# Editing a minibinder against a YkgJ family protein

The target is a YkgJ family cysteine cluster protein from a Candidatus Woesearchaeota archaeon.

Target sequence: MNIQQIASKARNSISNYCINECHAYCCRKGYLILNEEELNLLTQDKRKELEDREFIKQQEGNKFSLNFSNHLGSCPQLNDSKCMIHKNPKRPLTCEKFPIFVDEEKKEIRLSPRCFAVKENKLFPYTHKFLELGFKVNEDYF

Starting binder sequence: MSKRFRIFLEYFLLNLKRYFYENGLSRREFERAYRRIAKKAEGMTMREFLEWIRREMSEDIRRLAEKVLRLMEEA

A model of the two together, with the target as the first chain:
């Protein structure tokens, strides 16, 4: 089993926790940096509304932030604690890889501190495998 | 250092980093703790290191070490 298959299994292993325990907190209160194609996929016909409500801000280059962390709304693709575009091949890469980001060149795994499953060490059975393979594991705090 | 000890130490230090951040401690403070712990671990077995943690560290840090040990036993 290759490194990417292990990471994919790790992401799938917390699906029940995400739905039933944390209720997709990262989709409800998340902060995403997106290109325009990804932004349009997530927002669709609601893009103007979300811009007017300051959920969306333009960043450097052709990037946009989509931020629900301080607002009463949540990601438009969230339905009943599930992502409606989960299987869409154009799904934002960050959403696909969250909460485990693999850098095979540097032999590093980065875990997102925004995910409650990471904080609760629910991924340890899989990070244990990465550590056995000589990977470093880090969380980006400081 | 054994493979088991290296894995324990890596995950213990990850949880310690989380602890420092959550308690408002600085990056510099974590880096000093990291270096002290890494240096101690170099000269010890895992058993000796755990005894050192129990003797020298706060209750919160001892709990972090115990949590990591439980995770490894369940894995």
């Amino acid at each position: 089993m290759n490194i990417q298959q292990i990471a994919s299994k790790a992401r799938n292993s917390i699906s029940n926790y995400c739905i039933n325990e944390c209720h997709a907190y990262c989709c409800r209160k998340g902060y995403l940096i997106l290109n325009e194609e990804e932004l349009n996929l997530l927002t669709q016909d609601k893009r103007k509304e979300l811009e007017d409500r300051e959920f969306i801000k333009q960043q450097e280059g052709n990037k946009f932030s989509l931020n629900f962390s301080n607002h009463l709304g949540s990601c438009p693709q969230l339905n009943d604690s599930k992502c409606m575009i989960h299987k869409n091949p154009k799904r934002p890469l960050t959403c696909e890889k969250f909460p485990i980001f693999v850098d095979e060149e540097k032999k590093e795994i980065r875990l997102s501190p925004r995910c409650f499953a990471v904080k609760e060490n629910k991924l340890f059975p899989y990070t244990h495998k990465f550590l056995e393979l000589g990977f470093k594991v880090n969380e980006d705090y400081f | 250092m054994s493979k088991r000890f290296r894995i324990f130490l890596e995950y213990f230090l990850l949880n310690l980093k989380r602890y420092f951040y959550e308690n408002g401690l600085s990056r510099r403070e974590f880096e000093r703790a990291y270096r002290r712990i890494a240096k101690k671990a170099e000269g010890m077995t895992m058993r000796e290191f755990l005894e050192w943690i129990r003797r020298e560290m706060s209750e919160d840090i001892r709990r972090l070490a115990e949590k990591v040990l439980r995770l490894m036993e369940e894995a």

Every structure and every effect of an edit described here is a computed prediction, not a measurement.

1. Where is the N15D+K17A mutant predicted to land relative to the template, the best design so far and at this point the starting binder? Below it. In the binder's first helix, N15 hydrogen-bonds to target N121, while K17 bonds to target N138 and the E139 backbone and lies against Y141 and F142. The mutant has no reliable pose. Alanine lacks lysine's reach and aspartate cannot donate a hydrogen bond as asparagine does, so either edit could be responsible.

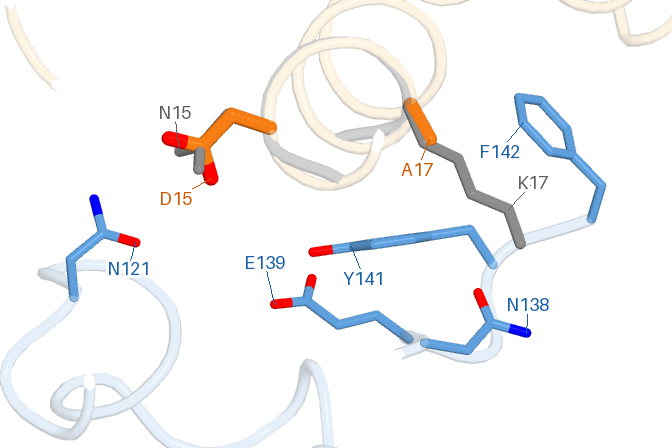
N15D+K17A laid onto the template's pose near target N121, N138, E139, Y141 and F142, with old side chains gray, new ones orange and target residues blue. Throughout, dashed lines are the polar contacts of just the one model drawn; the text goes by what most predictions agree on, which may be fewer bonds.

2. Judge the F30Y mutant: does predicted binding drop? No, it holds steady. Binder F30, in the second helix, rests against F142, the target's last residue, and tyrosine does the same. The ring seems to be what serves here, with the added hydroxyl finding no partner. The template stays.

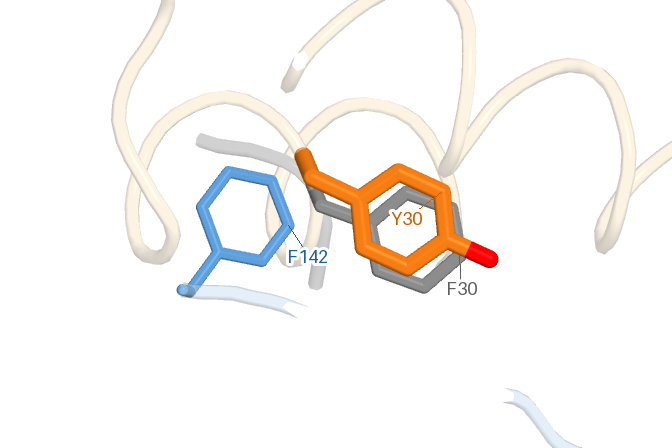
F30Y beside target F142.

3. Is K17E+R18D likely to strengthen binding? No, it probably weakens it. Binder R18 forms a salt bridge with target E139 and hydrogen-bonds to N121, Y141 and the K119 backbone, while its neighbor K17 holds the target's tail. Two acids now replace two bases near E139, and no dependable pose emerges. Charge repulsion and lost hydrogen bonds are plausible causes, though the edits cannot be separated.

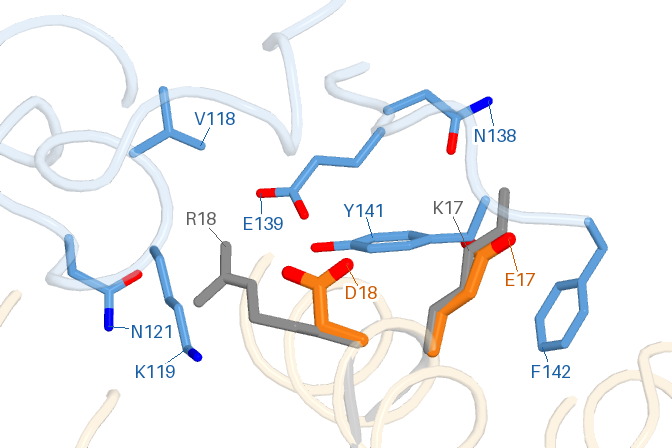
K17E+R18D laid onto the template's pose near target V118, K119, N121, N138, E139, Y141 and F142.

4. Where does Y11G+R18K fall against the template in the prediction? Below it. Binder Y11, in the first helix, bonds to target N121 and leans on F124. Glycine removes that side chain and tends to loosen helices. Lysine keeps the charge at position 18 but lacks arginine's broad, branched group of hydrogen-bond donors. The mutant's placement is uncertain, and either loss may contribute.

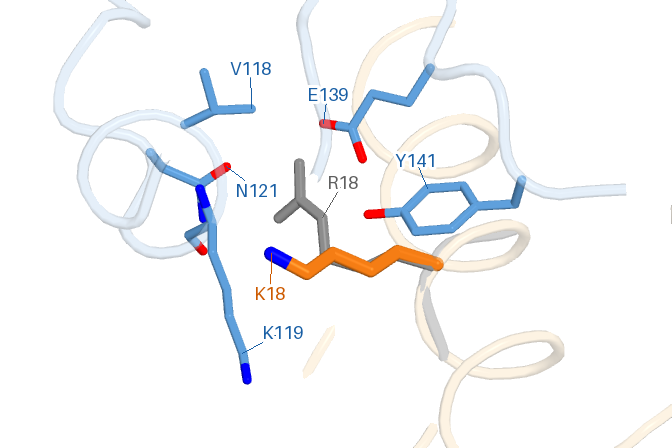
R18K from the Y11G+R18K mutant, laid onto the template's pose near target V118, K119, N121, E139 and Y141.

5. Take A75G: does modelled binding drop? Yes, it drops. A75, the binder's last residue, touches target F124 and H128. Glycine takes away only a methyl group, yet the complex no longer settles into a convincing pose. This suggests that nonpolar contact at the binder's tip matters, although added backbone flexibility could also play a part.

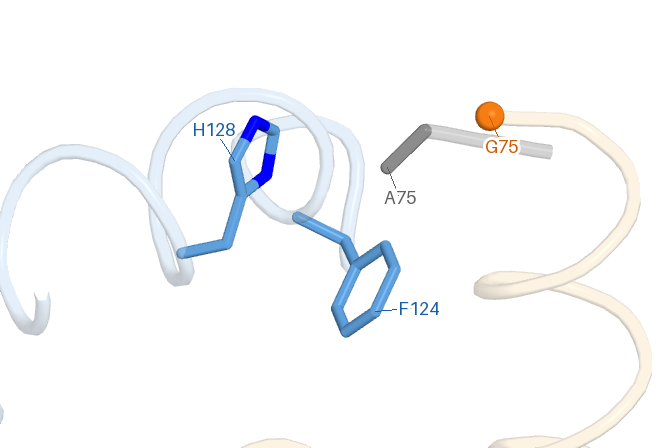
A75G beside target F124 and H128.

6. Is Y21I+M72W expected to strengthen binding? No, it probably weakens it. Binder Y21, in the first helix, lies against target Y141 and F142, and M72, in the fourth, meets F124. The mutant cannot be placed with confidence. Isoleucine branches close to the helix backbone and tryptophan is much bulkier than methionine, so a poor fit at either site is conceivable.

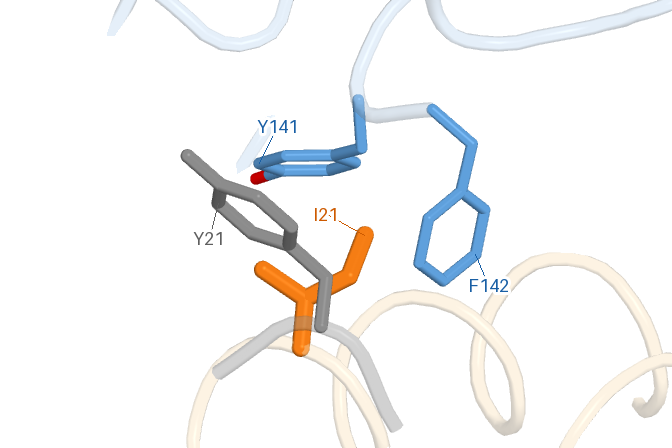
Y21I from the Y21I+M72W mutant, beside target Y141 and F142.

7. Where is L71W predicted to land relative to the template? Below it. Binder L71, in the fourth helix, fits against target N121 and F124. With tryptophan there is no trustworthy pose, and so no new contacts to inspect. Since this is a lone edit, a reasonable inference is that the space suits leucine but not a large, rigid double ring.

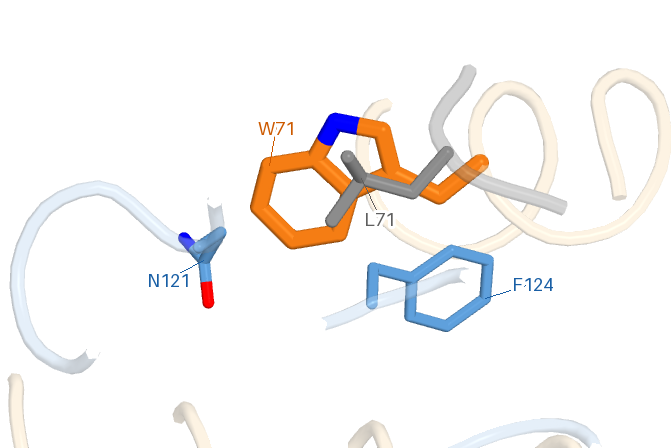
L71W beside target N121 and F124.

8. Judge K39E+A75V: does computed binding drop? No, it climbs. Binder position 39, in the second helix, makes no lasting contact with the target as either lysine or glutamate. Valine at 75 keeps alanine's contacts with target F124 and H128 and also reaches P125. More nonpolar surface at the tip is an appealing explanation, and it fits the result with glycine, but an indirect effect of K39E cannot be excluded. Both edits enter the template.

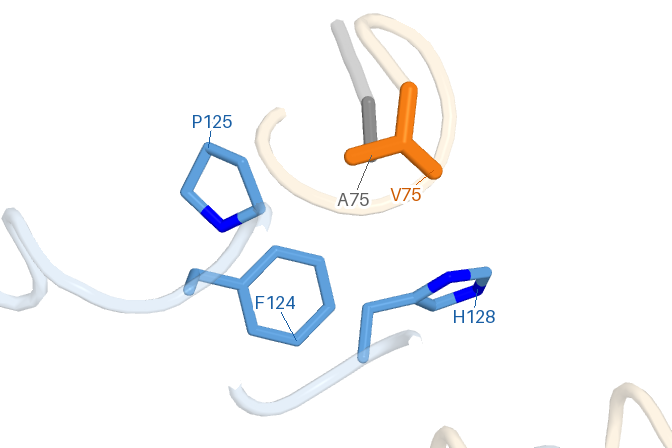
A75V from the K39E+A75V mutant, beside target F124, P125 and H128.

9. Is Y11H likely to strengthen binding? Yes, and the predicted gain is large. In the current template, binder Y11 touches target N121 and F124 and hydrogen-bonds to T127. Histidine instead nestles against F124, T127, H128 and L131 and bonds to H128. Binder V68 now reaches F124 and M72 reaches H128, while E10 loses its bond to the target's V137 backbone and V75 leaves P125. The smaller polar ring appears to let the binder seat better against this target helix. Y11H is carried forward.

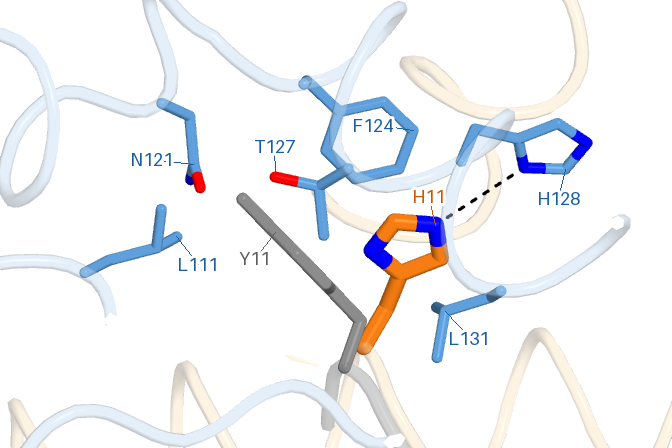
Y11H among target L111, N121, F124, T127, H128 and L131.

10. Where does the prediction put Y21A+R47E relative to this template? On par. Alanine at binder position 21 still touches target Y141 and F142, and position 47, in the third helix, has no stable target contact before or after. Unless the edits offset each other, the tyrosine ring is dispensable. That points the earlier Y21I+M72W loss toward isoleucine's shape or the tryptophan. Neither edit is kept.

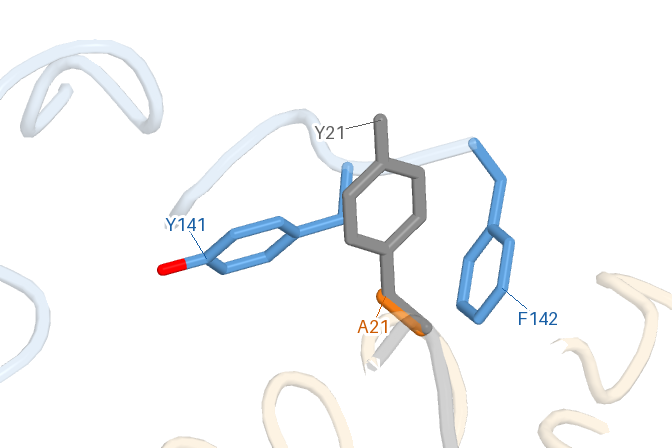
Y21A from the Y21A+R47E mutant, beside target Y141 and F142.

11. Consider V68Y: does predicted binding drop? Yes, steeply. Binder V68, in the fourth helix, touches target F124. Tyrosine keeps that contact and adds packing and a hydrogen bond with N121, while binder R18 gains a bond to Y141. However, binder H11 loses its bond to H128, and N15 and L71 both lose their hold on N121. The rigid ring seems to win its contacts by displacing more useful ones.

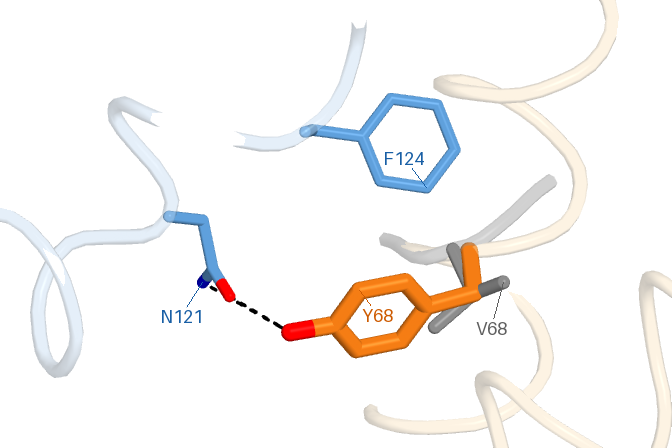
V68Y beside target N121 and F124.

12. Is F30Y likely to strengthen binding now that the template carries K39E+A75V+Y11H? No, it is probably neutral. Either ring at binder position 30 sits against target F142, just as before. The intervening edits have apparently given the hydroxyl nothing to do, and the template keeps phenylalanine.

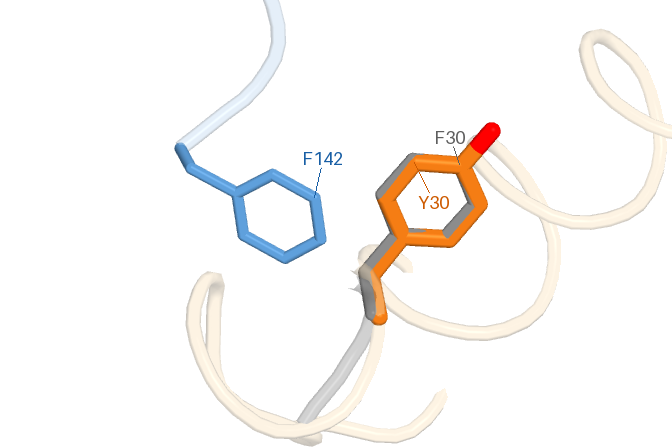
F30Y in the current template, beside target F142.

13. Where is L25K+R28E predicted to land against the template? Far below it. Binder position 25, in the loop after the first helix, only grazes target F142 with either side chain, and position 28, in the second helix, makes no persistent contact. Elsewhere, binder I7 slips off target L131 and L14 off N138 and E139, although R18 gains contacts with K119, N121 and Y141. Contacts at the edited sites do not explain the loss; a disturbance of the binder's own fold might.

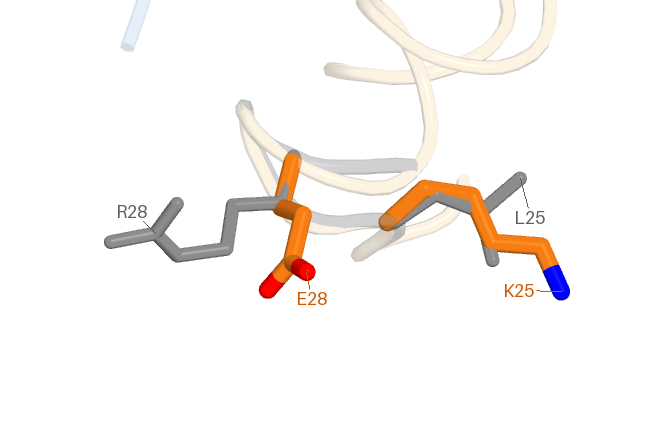
L25K+R28E with the old binder laid onto the new pose and no target residue close enough to draw.

14. Judge E10A: does modelled binding drop? No, it holds steady. In this template, binder E10 in the first helix simply leans on target L131, and alanine does so too. Binder R18 also picks up a bond to the target's K119 backbone. The acid group appears unnecessary here, but removing it brings no clear gain, so the template is unchanged.

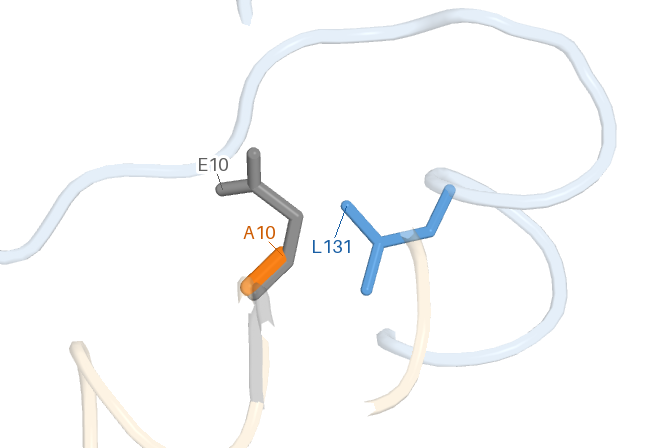
E10A beside target L131.

15. Is N15Y+R18E likely to strengthen binding? No, it probably weakens it. Tyrosine at binder position 15 still bonds to target N121. Glutamate at 18 contacts Y141 but gives up arginine's bonds to N121 and the V118 backbone, and the salt bridge with E139 becomes a meeting of like charges. Binder H11 trades its bond to H128 for one to T127, V68 leaves F124 and L71 leaves N121, while K3 gains contact with E132. Charge reversal is a natural suspect, though N15Y may share the blame.

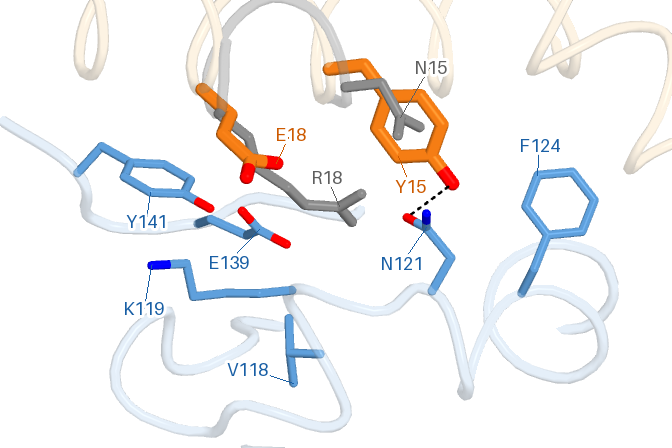
N15Y+R18E near target V118, K119, N121, F124, E139 and Y141.

16. Where does R18K+L25F stand against the template in the prediction? Far below it. Lysine at binder position 18 preserves the salt bridge with target E139 and the bond to the V118 backbone, and it bonds to Y141. It loses arginine's bond to N121 and its packing against K119 and E139, and binder L71 also leaves N121. Phenylalanine at 25 merely brushes F142, as leucine does. Positive charge alone may be insufficient at 18, but the earlier mutant edited at 25 also fell sharply, so the cause remains open.

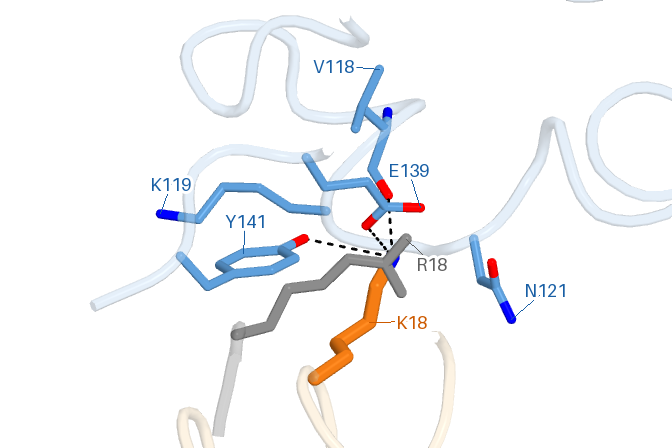
R18K from the R18K+L25F mutant, near target V118, K119, N121, E139 and Y141.

17. Take L14H: does predicted binding drop? Yes, by a wide margin. Binder L14, in the first helix, lies along target V137, N138 and E139. Histidine bonds to E139 and reaches T127 but leaves N138. Binder N15 and R18 gain contacts, yet I7 loses target L131, and K17 loses Y141 and its bond to the E139 backbone. This site seems to need leucine's nonpolar shape, and a new hydrogen bond does not make up for the disturbed packing.

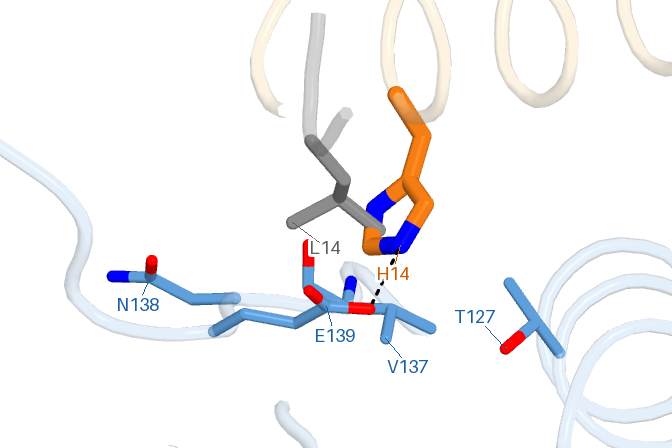
L14H beside target T127, V137, N138 and E139.

18. Is L14H+R18P expected to strengthen binding? No, it probably weakens it greatly. No credible pose is found. L14H is already costly alone, and proline removes the side chain that ties the binder to target V118, N121 and E139. Proline also lacks the backbone NH that a helix relies on, so it may distort the helix carrying much of the interface.

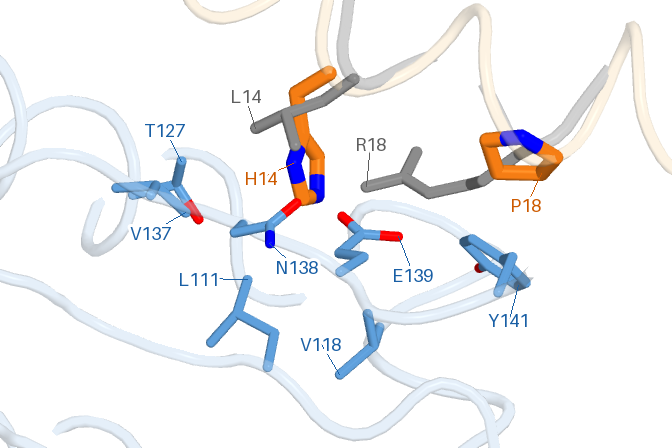
L14H+R18P laid onto the template's pose near target L111, V118, T127, V137, N138, E139 and Y141.

19. Where is V68M predicted to land relative to the template? On par. Binder V68 sits against target F124, whereas methionine only skims N121 and F124. Set beside V68Y, this suggests that close packing at 68 is optional, and that a flexible chain can avoid the crowding a rigid ring causes. The template keeps valine.

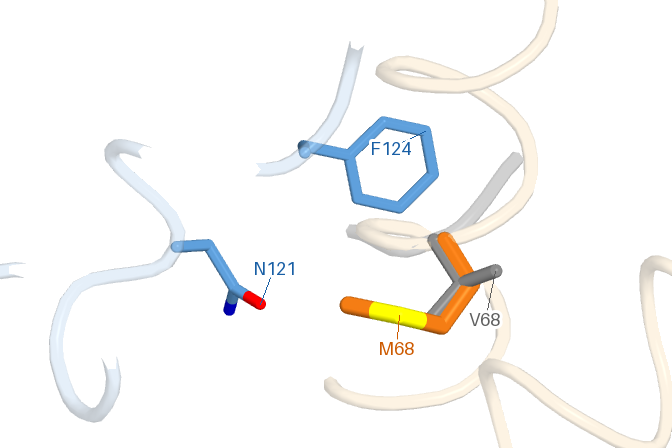
V68M beside target N121 and F124.

The best design overall is the starting binder with Y11H+K39E+A75V. Its interface is modelled with confidence, and its predicted binding is far better than at the start.

Final binder sequence: MSKRFRIFLEHFLLNLKRYFYENGLSRREFERAYRRIAEKAEGMTMREFLEWIRREMSEDIRRLAEKVLRLMEEV

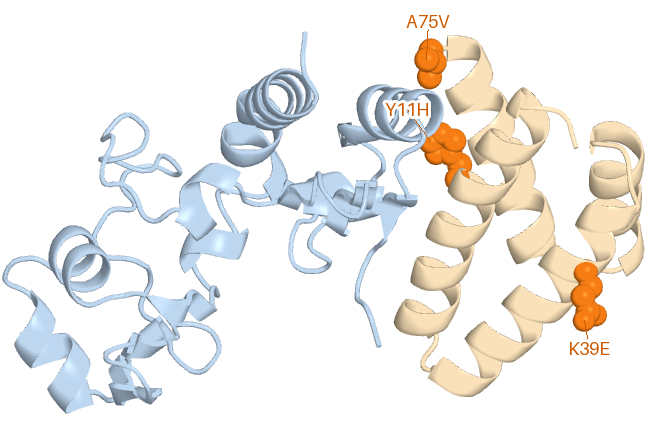
The whole final complex, with the target pale blue, the binder pale orange and side chains that differ from the start shown as orange spheres.

The predictions favor a binder whose first helix spans the target's F124–E132 helix and its V137–F142 tail. At binder position 11 they favor histidine, which fits against target F124, T127, H128 and L131 and bonds to H128. At 14 they favor leucine along target V137–E139. They also support keeping binder N15 for target N121, K17 for the tail, and R18 for the E139 salt bridge and nearby hydrogen bonds, although these three were only changed in paired edits.

Around target F124, the predictions favor nonpolar side chains of moderate size: valine or methionine at binder position 68, leucine at 71, methionine at 72 and valine at 75, the last gained alongside K39E. There is more freedom at binder positions 10 and 21, which appear to accept alanine, and at 30, where phenylalanine and tyrosine serve equally against target F142.

The predictions argue against large rings at binder positions 68 and 71, glycine at 75 and histidine at 14. With less certainty, they also disfavor acids at 17 and 18, proline in the first helix, and changes to the loop around L25. Throughout, they favor side chains that leave neighboring contacts working over those that add a hydrogen bond at their neighbors' expense.